Q: The target is the tRNA threonylcarbamoyladenosine biosynthesis protein TsaE: MTIIVNDIEELPLVAPKIIKFIGDYRIVLFVAPMGTGKTTLINALCNYLQVSDQPSSPTFSIVNEYSSNVGPIYHFDFYRIKNEQEAYDLGYEDYFYSGSYCFVEWPEKIPTLMPDEFVVIKITVGSDGQRVLNLEKDWPK

The starting minibinder is: MILIILMAEYLVRQIRNPEARRRLERRLEEGPSPDELEEIFEFALAVAREEGNPEAERIARVLLRRFRRYRAANQ

Predicted structure:
Amino acid sequence: MTIIVNDIEELPLVAPKIIKFIGDYRIVLFVAPMGTGKTTLINALCNYLQVSDQPSSPTFSIVNEYSSNVGPIYHFDFYRIKNEQEAYDLGYEDYFYSGSYCFVEWPEKIPTLMPDEFVVIKITVGSDGQRVLNLEKDWPK
Amino acid sequence: MILIILMAEYLVRQIRNPEARRRLERRLEEGPSPDELEEIFEFALAVAREEGNPEAERIARVLLRRFRRYRAANQ
């Protein structure tokens, strides 16, 4: 699925469409360069899911937990990890297999730890400065 | 295919041999077909074994296996 967003400020308007696409999936992987609106999009999804606090990227803490009306939401940023052992030490499995939403930044840092079911959201910037969101579901079972 | 390409790029960055790494990076930039991407994983696996790189070898084995499953399910 592809969504074109003319302004970064319009990203909140697409949150309902994204949640509908995600359906029963819970692991959501974000692929985007810095400064493209990744944090804005995650905030929009969290707001749509009625998170009470303002989300921020957990670049140094690796994982944050947010309270919401749909239960906990886990927000990962693997940018700083040196190897997959750090994700094991964090106990990533308890989050990924909890049944709660997991919003994951820098998923390529854990290339062997991906579950069988996930959604990938790629954000790119078009020639006119628009954001292009490409959504794909997981590896086939 | 978004994630598998991204993970292939990550795997290639782990390769220590700079000539092999640069060659693999160019192949990925050329927009490989599914057959070519499978060959890239096989070559990366071979290089990781030859240079004694167990982390890259492990990643290459997992990605190759998952990509083959993906291809079989989408034929």

A: The structures and binding effects are all predictions, not measurements, and may be mistaken.

Q: The first step is L3I, in the binder's first helix. What happens?

A: It is predicted to strengthen binding, and this design becomes the reference, on which the next swap is made and judged. Leucine lies against the target's L29, P107, M114, F118 and V120, while isoleucine keeps L29, P107 and F118. Its shape may suit this hydrophobic patch, though the contacts alone don't explain the gain.

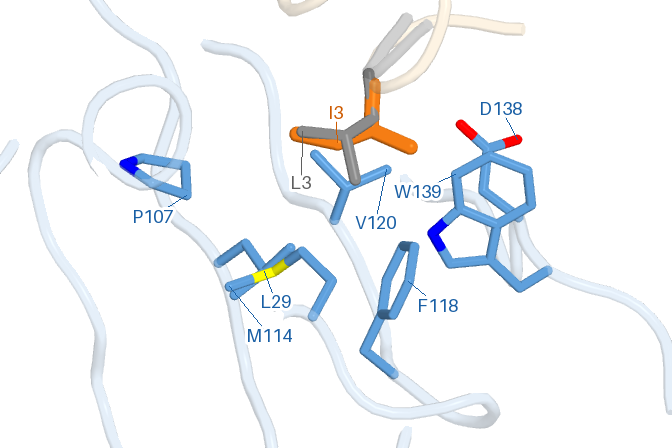
L3I, with the old side chain gray, the new one orange and target residues, including L29, P107 and F118, blue. Here and below, any dashes link polar atoms that lie close in one sampled model; the description keeps to bonds found in a majority of the models.

Q: What about M7L+F67H, in helices 1 and 4?

A: The pair is predicted to bind more tightly, and both swaps stay. L7 keeps methionine's contacts with target P111 and M114 and adds E108 and W139. H67 hydrogen-bonds to target W139, where phenylalanine has no consistent partner. Although binder R66 loses its salt bridge to target D116, either swap could account for the net gain.

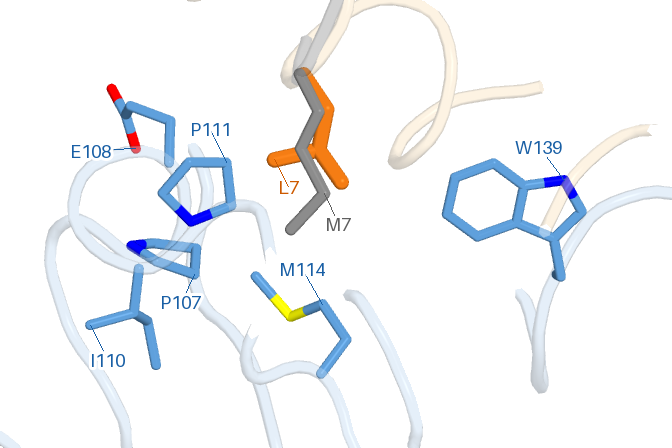
M7L with target E108, P111, M114 and W139.

Q: How does I3L+L6M fare in helix 1?

A: It is predicted to bind much more weakly and is dropped. Position 3 trades target W139 for L29, and M6 adds target P107 to leucine's V31 and E108. Binder M1, I4 and N74 lose contact with the target's tail, P140 and K141. The binder may sit differently, but neither swap can be singled out.

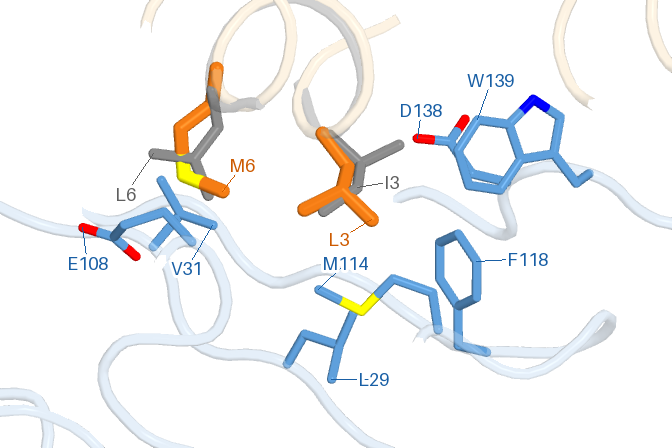
I3L+L6M with target L29, V31, E108, M114, F118 and W139.

Q: And I2K+I59Y, in helices 1 and 4?

A: This is predicted to weaken binding greatly, so the reference stands. I2 rests on target V120, K122, N134 and E136, and I59 on target P111. After the swaps, the binder cannot be placed reliably. A positive charge beside target K122 or a bulky ring against P111 could be responsible.

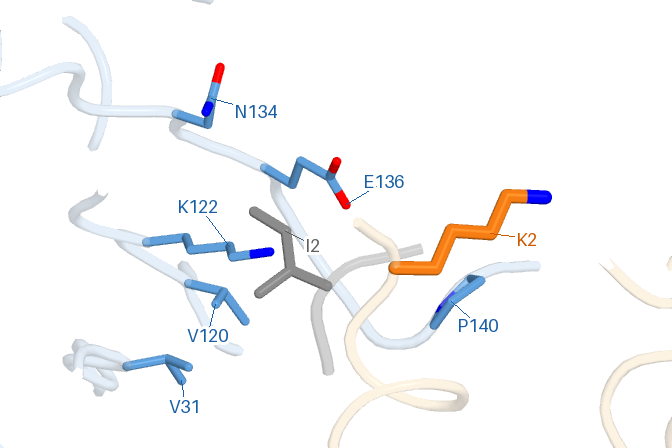
I2K with target V120, K122, N134 and E136.

Q: What does I4T do in helix 1?

A: It is predicted to bind worse and is not kept. Isoleucine covers target W139 and P140, whereas threonine only grazes D138. Binder I3 and L7 also lose W139. A smaller, more polar side chain probably offers those rings too little nonpolar surface.

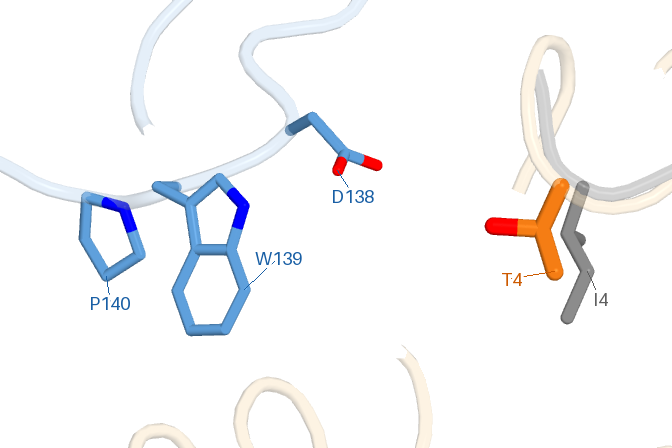
I4T with target D138, W139 and P140.

Q: Next is L7K+Y70W, in helices 1 and 4. What is the result?

A: The design is predicted to bind far worse and is set aside. In the reference, both positions touch target W139, and L7 also meets E108, P111 and M114. The variant has no dependable bound structure. Burying lysine's charge is a plausible cost, but this step cannot separate it from the larger ring at 70.

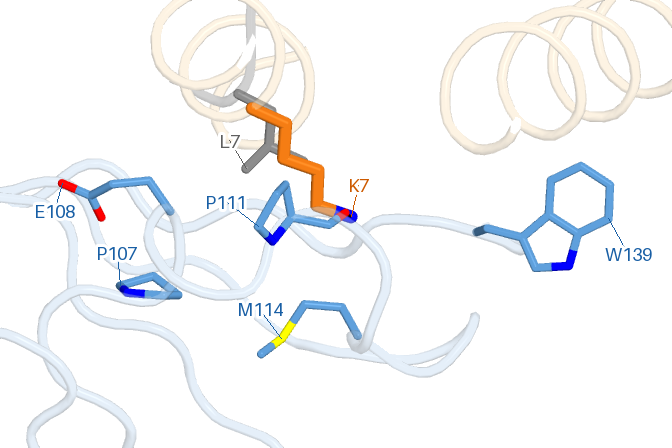
L7K with target E108, P111, M114 and W139.

Q: What about M1R, at the binder's N-terminus?

A: It is predicted to weaken binding, so methionine stays. The backbone hydrogen bond to target E136 survives, but the contact with target P140 goes. Methionine's nonpolar chain seems the better partner for that proline.

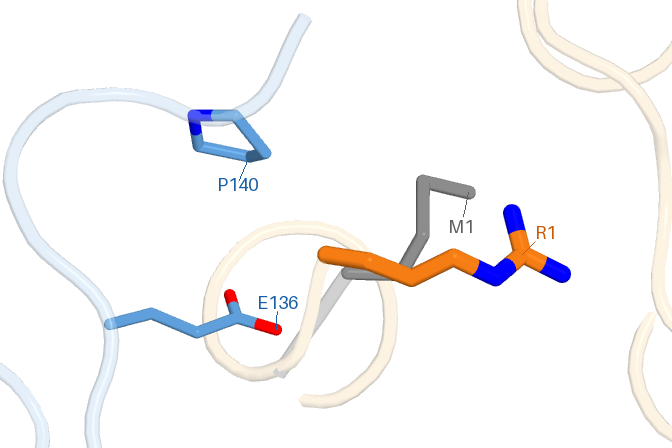
M1R with target E136 and P140.

Q: And R66L, in helix 4?

A: That swap is predicted to weaken binding sharply and is discarded. Arginine hydrogen-bonds to the target backbone at M114 and P115 while lying against M114 and W139. With leucine, the binder's placement becomes uncertain. Leucine's side chain is shorter and cannot donate hydrogen bonds, which likely explains the loss.

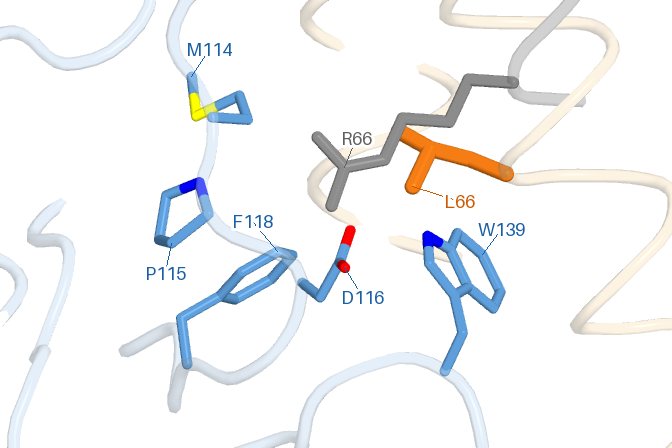
R66L with target M114, P115, D116 and W139.

Q: How does R26E, in helix 2, compare?

A: Predicted binding is about the same, and the reference keeps R26. Neither side chain has lasting contact with the target, which is presumably why reversing the charge matters so little.

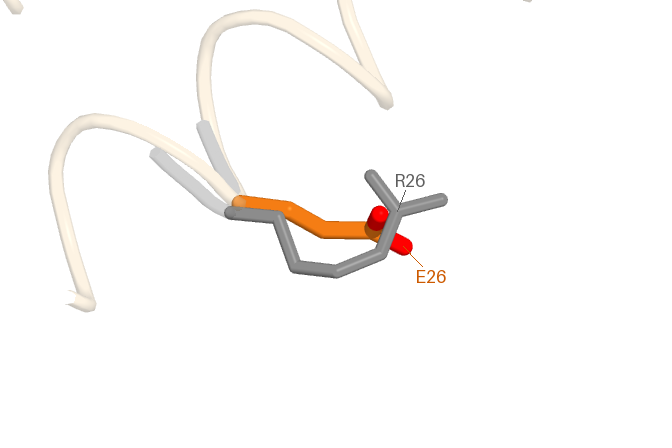
R26E, with no target residue near enough to draw.

Q: What follows from I2V+Y70G, in helices 1 and 4?

A: The pair is predicted to bind more weakly and is left behind. Valine retains most of isoleucine's contacts, including the backbone hydrogen bond to target E136, but loses N134. Glycine gives up tyrosine's contact with target W139 and only skims P140 and K141. Binder R66 also loses its hydrogen bond to target P115. Both swaps remove packing surface, so either may contribute.

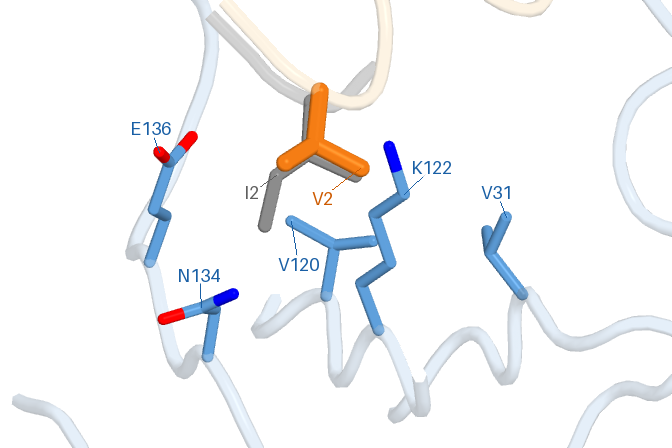
I2V with target V120, K122, N134 and E136.

Q: And V62T, in helix 4?

A: It leaves predicted binding essentially unchanged, and V62 remains. Both side chains sit against target T112. They have nearly the same shape, and this spot appears to tolerate a hydroxyl.

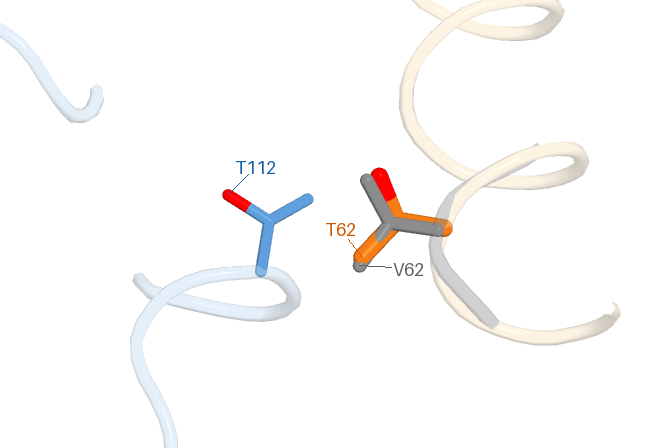
V62T with target T112.

Q: What does I4L+P34L do, in helices 1 and 3?

A: It is predicted to bind better and becomes the reference. L4 keeps isoleucine's contacts with target W139 and P140. L34 just reaches target P140 and K141, where proline makes no sustained contact, while binder M1 loses P140. Nonpolar cover around the target's tail may improve, but the credit cannot be divided between the swaps.

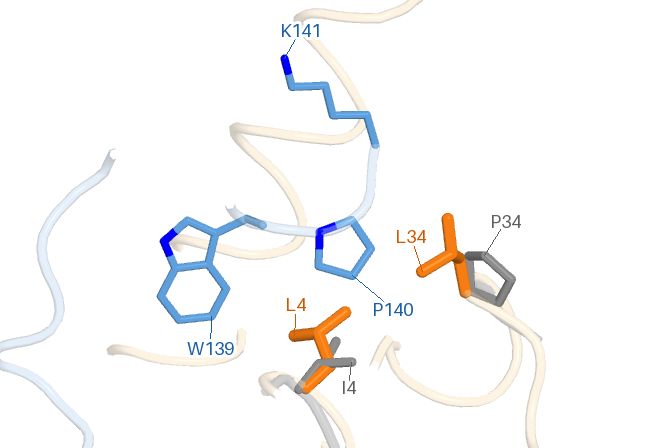
I4L+P34L with target W139, P140 and K141.

Q: What about L7K on its own?

A: It is predicted to bind much worse, so leucine stays. L7 fits among target E108, P111, M114 and W139, and with lysine no trustworthy complex emerges. This swap is therefore sufficient for a large loss without Y70W. Even with E108 nearby, the site seems too hydrophobic for a charge.

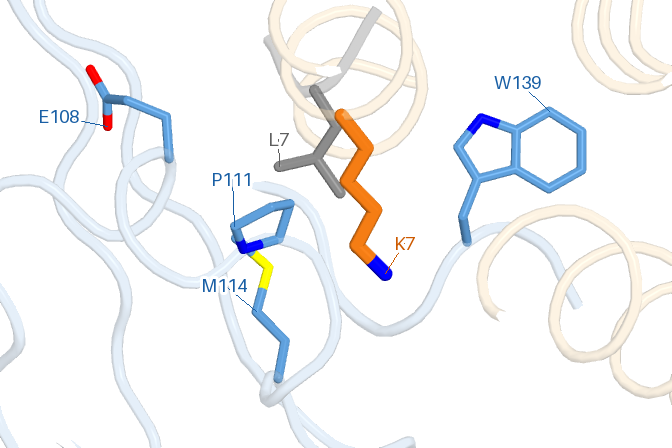
L7K beside target E108, P111, M114 and W139.

Q: How about L34W+I59F, in helices 3 and 4?

A: Together they are predicted to weaken binding severely, and neither is kept. L34 lightly brushes the target's tail and I59 meets target P111, but the variant cannot be positioned with confidence. Crowding is a possible cause. Both steps with a ring at 59 fare badly, though each includes another swap.

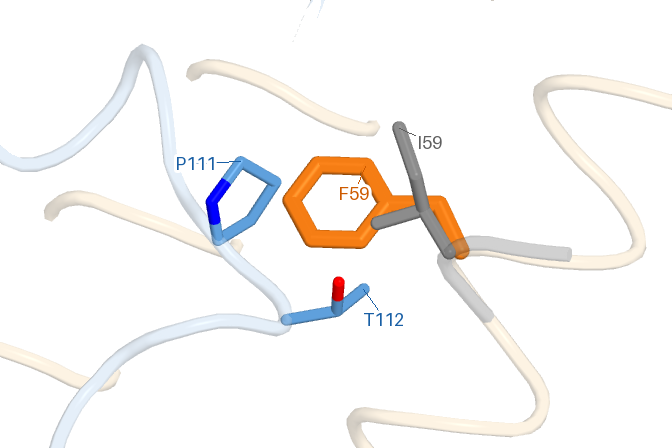
I59F with target P111 and T112.

Q: And R58Y, in helix 4?

A: It is predicted to bind about as well as the reference, which keeps R58. Arginine forms a salt bridge with target E84 and a hydrogen bond with T112, while tyrosine simply leans on T112. Either that packing compensates, or the polar contacts contribute little.

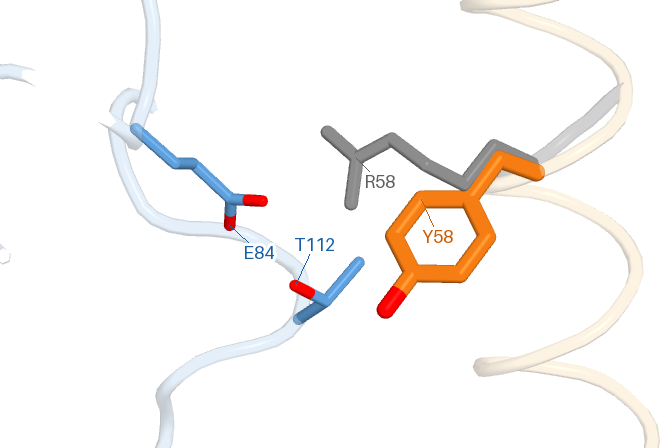
R58Y with target E84 and T112.

Q: What happens with L6W+R69N, in helices 1 and 4?

A: The design is predicted to bind far more weakly and is rejected. W6 keeps target V31 and E108, adds A32 and hydrogen-bonds to E108. However, N69 loses arginine's salt bridge to target D116, and binder Y10 comes off target P111. The large ring may displace helix 1, though the missing salt bridge could matter too.

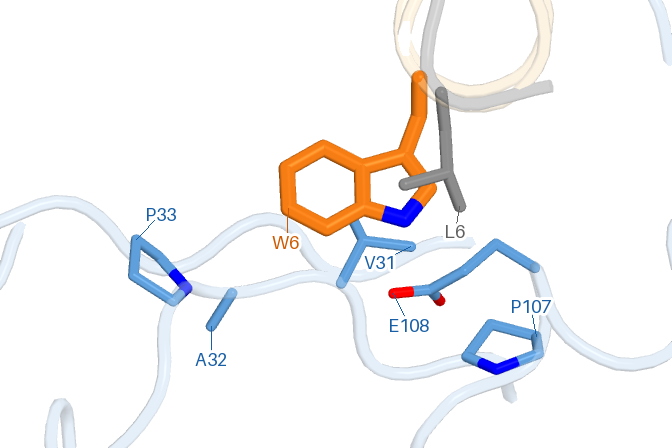
L6W with target V31, A32 and E108.

Q: What does Y70R do in helix 4?

A: It is predicted to strengthen binding and joins the reference. Arginine keeps the contact with target W139 but loses tyrosine's hydrogen bond to D116. Binder L34 settles onto target P140, while binder R66 leaves W139. A positive side chain can interact favorably with a tryptophan ring and may suit the acidic surroundings, but the contacts don't establish the cause.

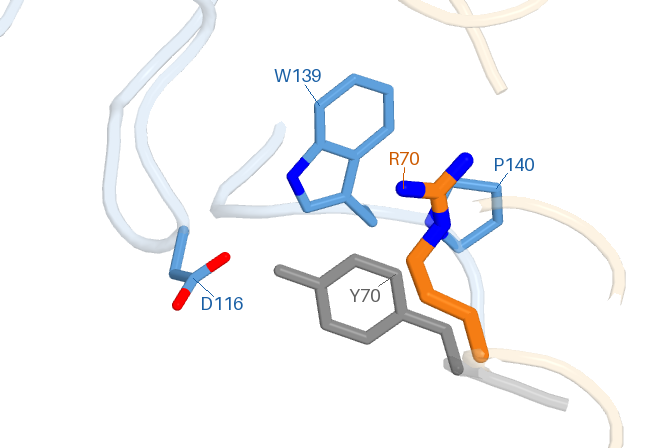
Y70R with target D116, W139 and P140.

Q: And L6Y, in helix 1?

A: It is predicted to weaken binding greatly, so L6 remains. Tyrosine still touches target V31 but exchanges E108 for K122, and binder I3 loses target M114. Here position 6 is changed alone. Together with the paired methionine and tryptophan swaps, this suggests that the site favors leucine's compact shape over longer or bulkier side chains.

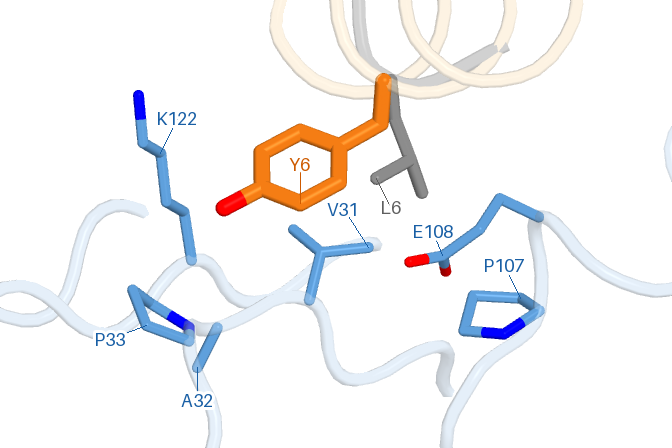
L6Y with target V31, E108 and K122.

Q: What about R13Y, further along helix 1?

A: Predicted binding hardly changes, and R13 is retained. Arginine only grazes target E108 and tyrosine finds no regular partner, so this position appears peripheral.

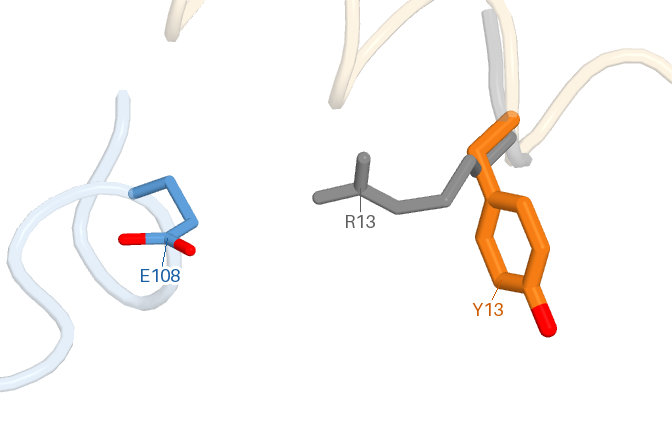
R13Y with target E108.

Q: Which design comes out best overall?

A: The one carrying L3I+I4L+M7L+P34L+F67H+Y70R. It is predicted to bind much more tightly than the starting design, and its interface is modelled with confidence.

Its sequence is: MIILILLAEYLVRQIRNPEARRRLERRLEEGPSLDELEEIFEFALAVAREEGNPEAERIARVLLRRHRRRRAANQ

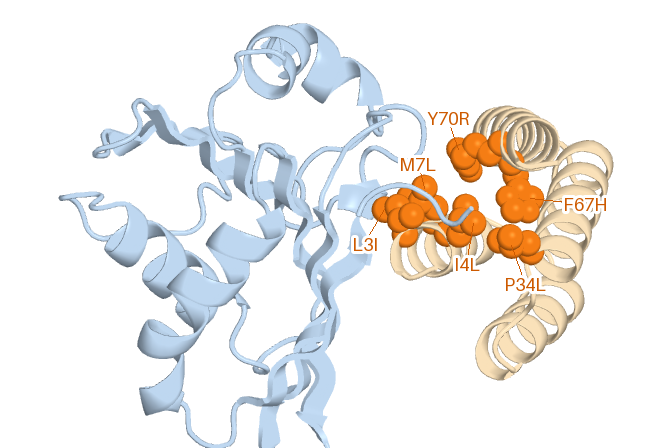
The whole final complex, with the target pale blue, the binder pale orange and side chains that differ from the start as orange spheres.

Q: What does this target want from a binder?

A: The predictions favor a closely fitted aliphatic face on helix 1. Binder I2 lies on the target's strands around V120, I3 on M114, F118 and W139, L4 on W139 and P140, L6 on V31 and E108, and L7 among P111, M114 and W139. At either end, binder M1 makes a backbone hydrogen bond to target E136, and binder Y10 covers target E108, K109 and P111.

On helix 4, they favor arginine at 66, which hydrogen-bonds to the target backbone (at T112 in the final model), and at 70, against target W139. Binder I59 supplies compact packing on target P111. Binder L34 and H67 arrive in paired swaps, so their individual value is uncertain, while positions 13, 26, 58 and 62 tolerate the swaps tried.

The predictions argue against lysine at 7, arginine at 1, threonine at 4, leucine at 66 and a large ring at 6. Less certainly, they also disfavor a charge at 2 and aromatic bulk at 59.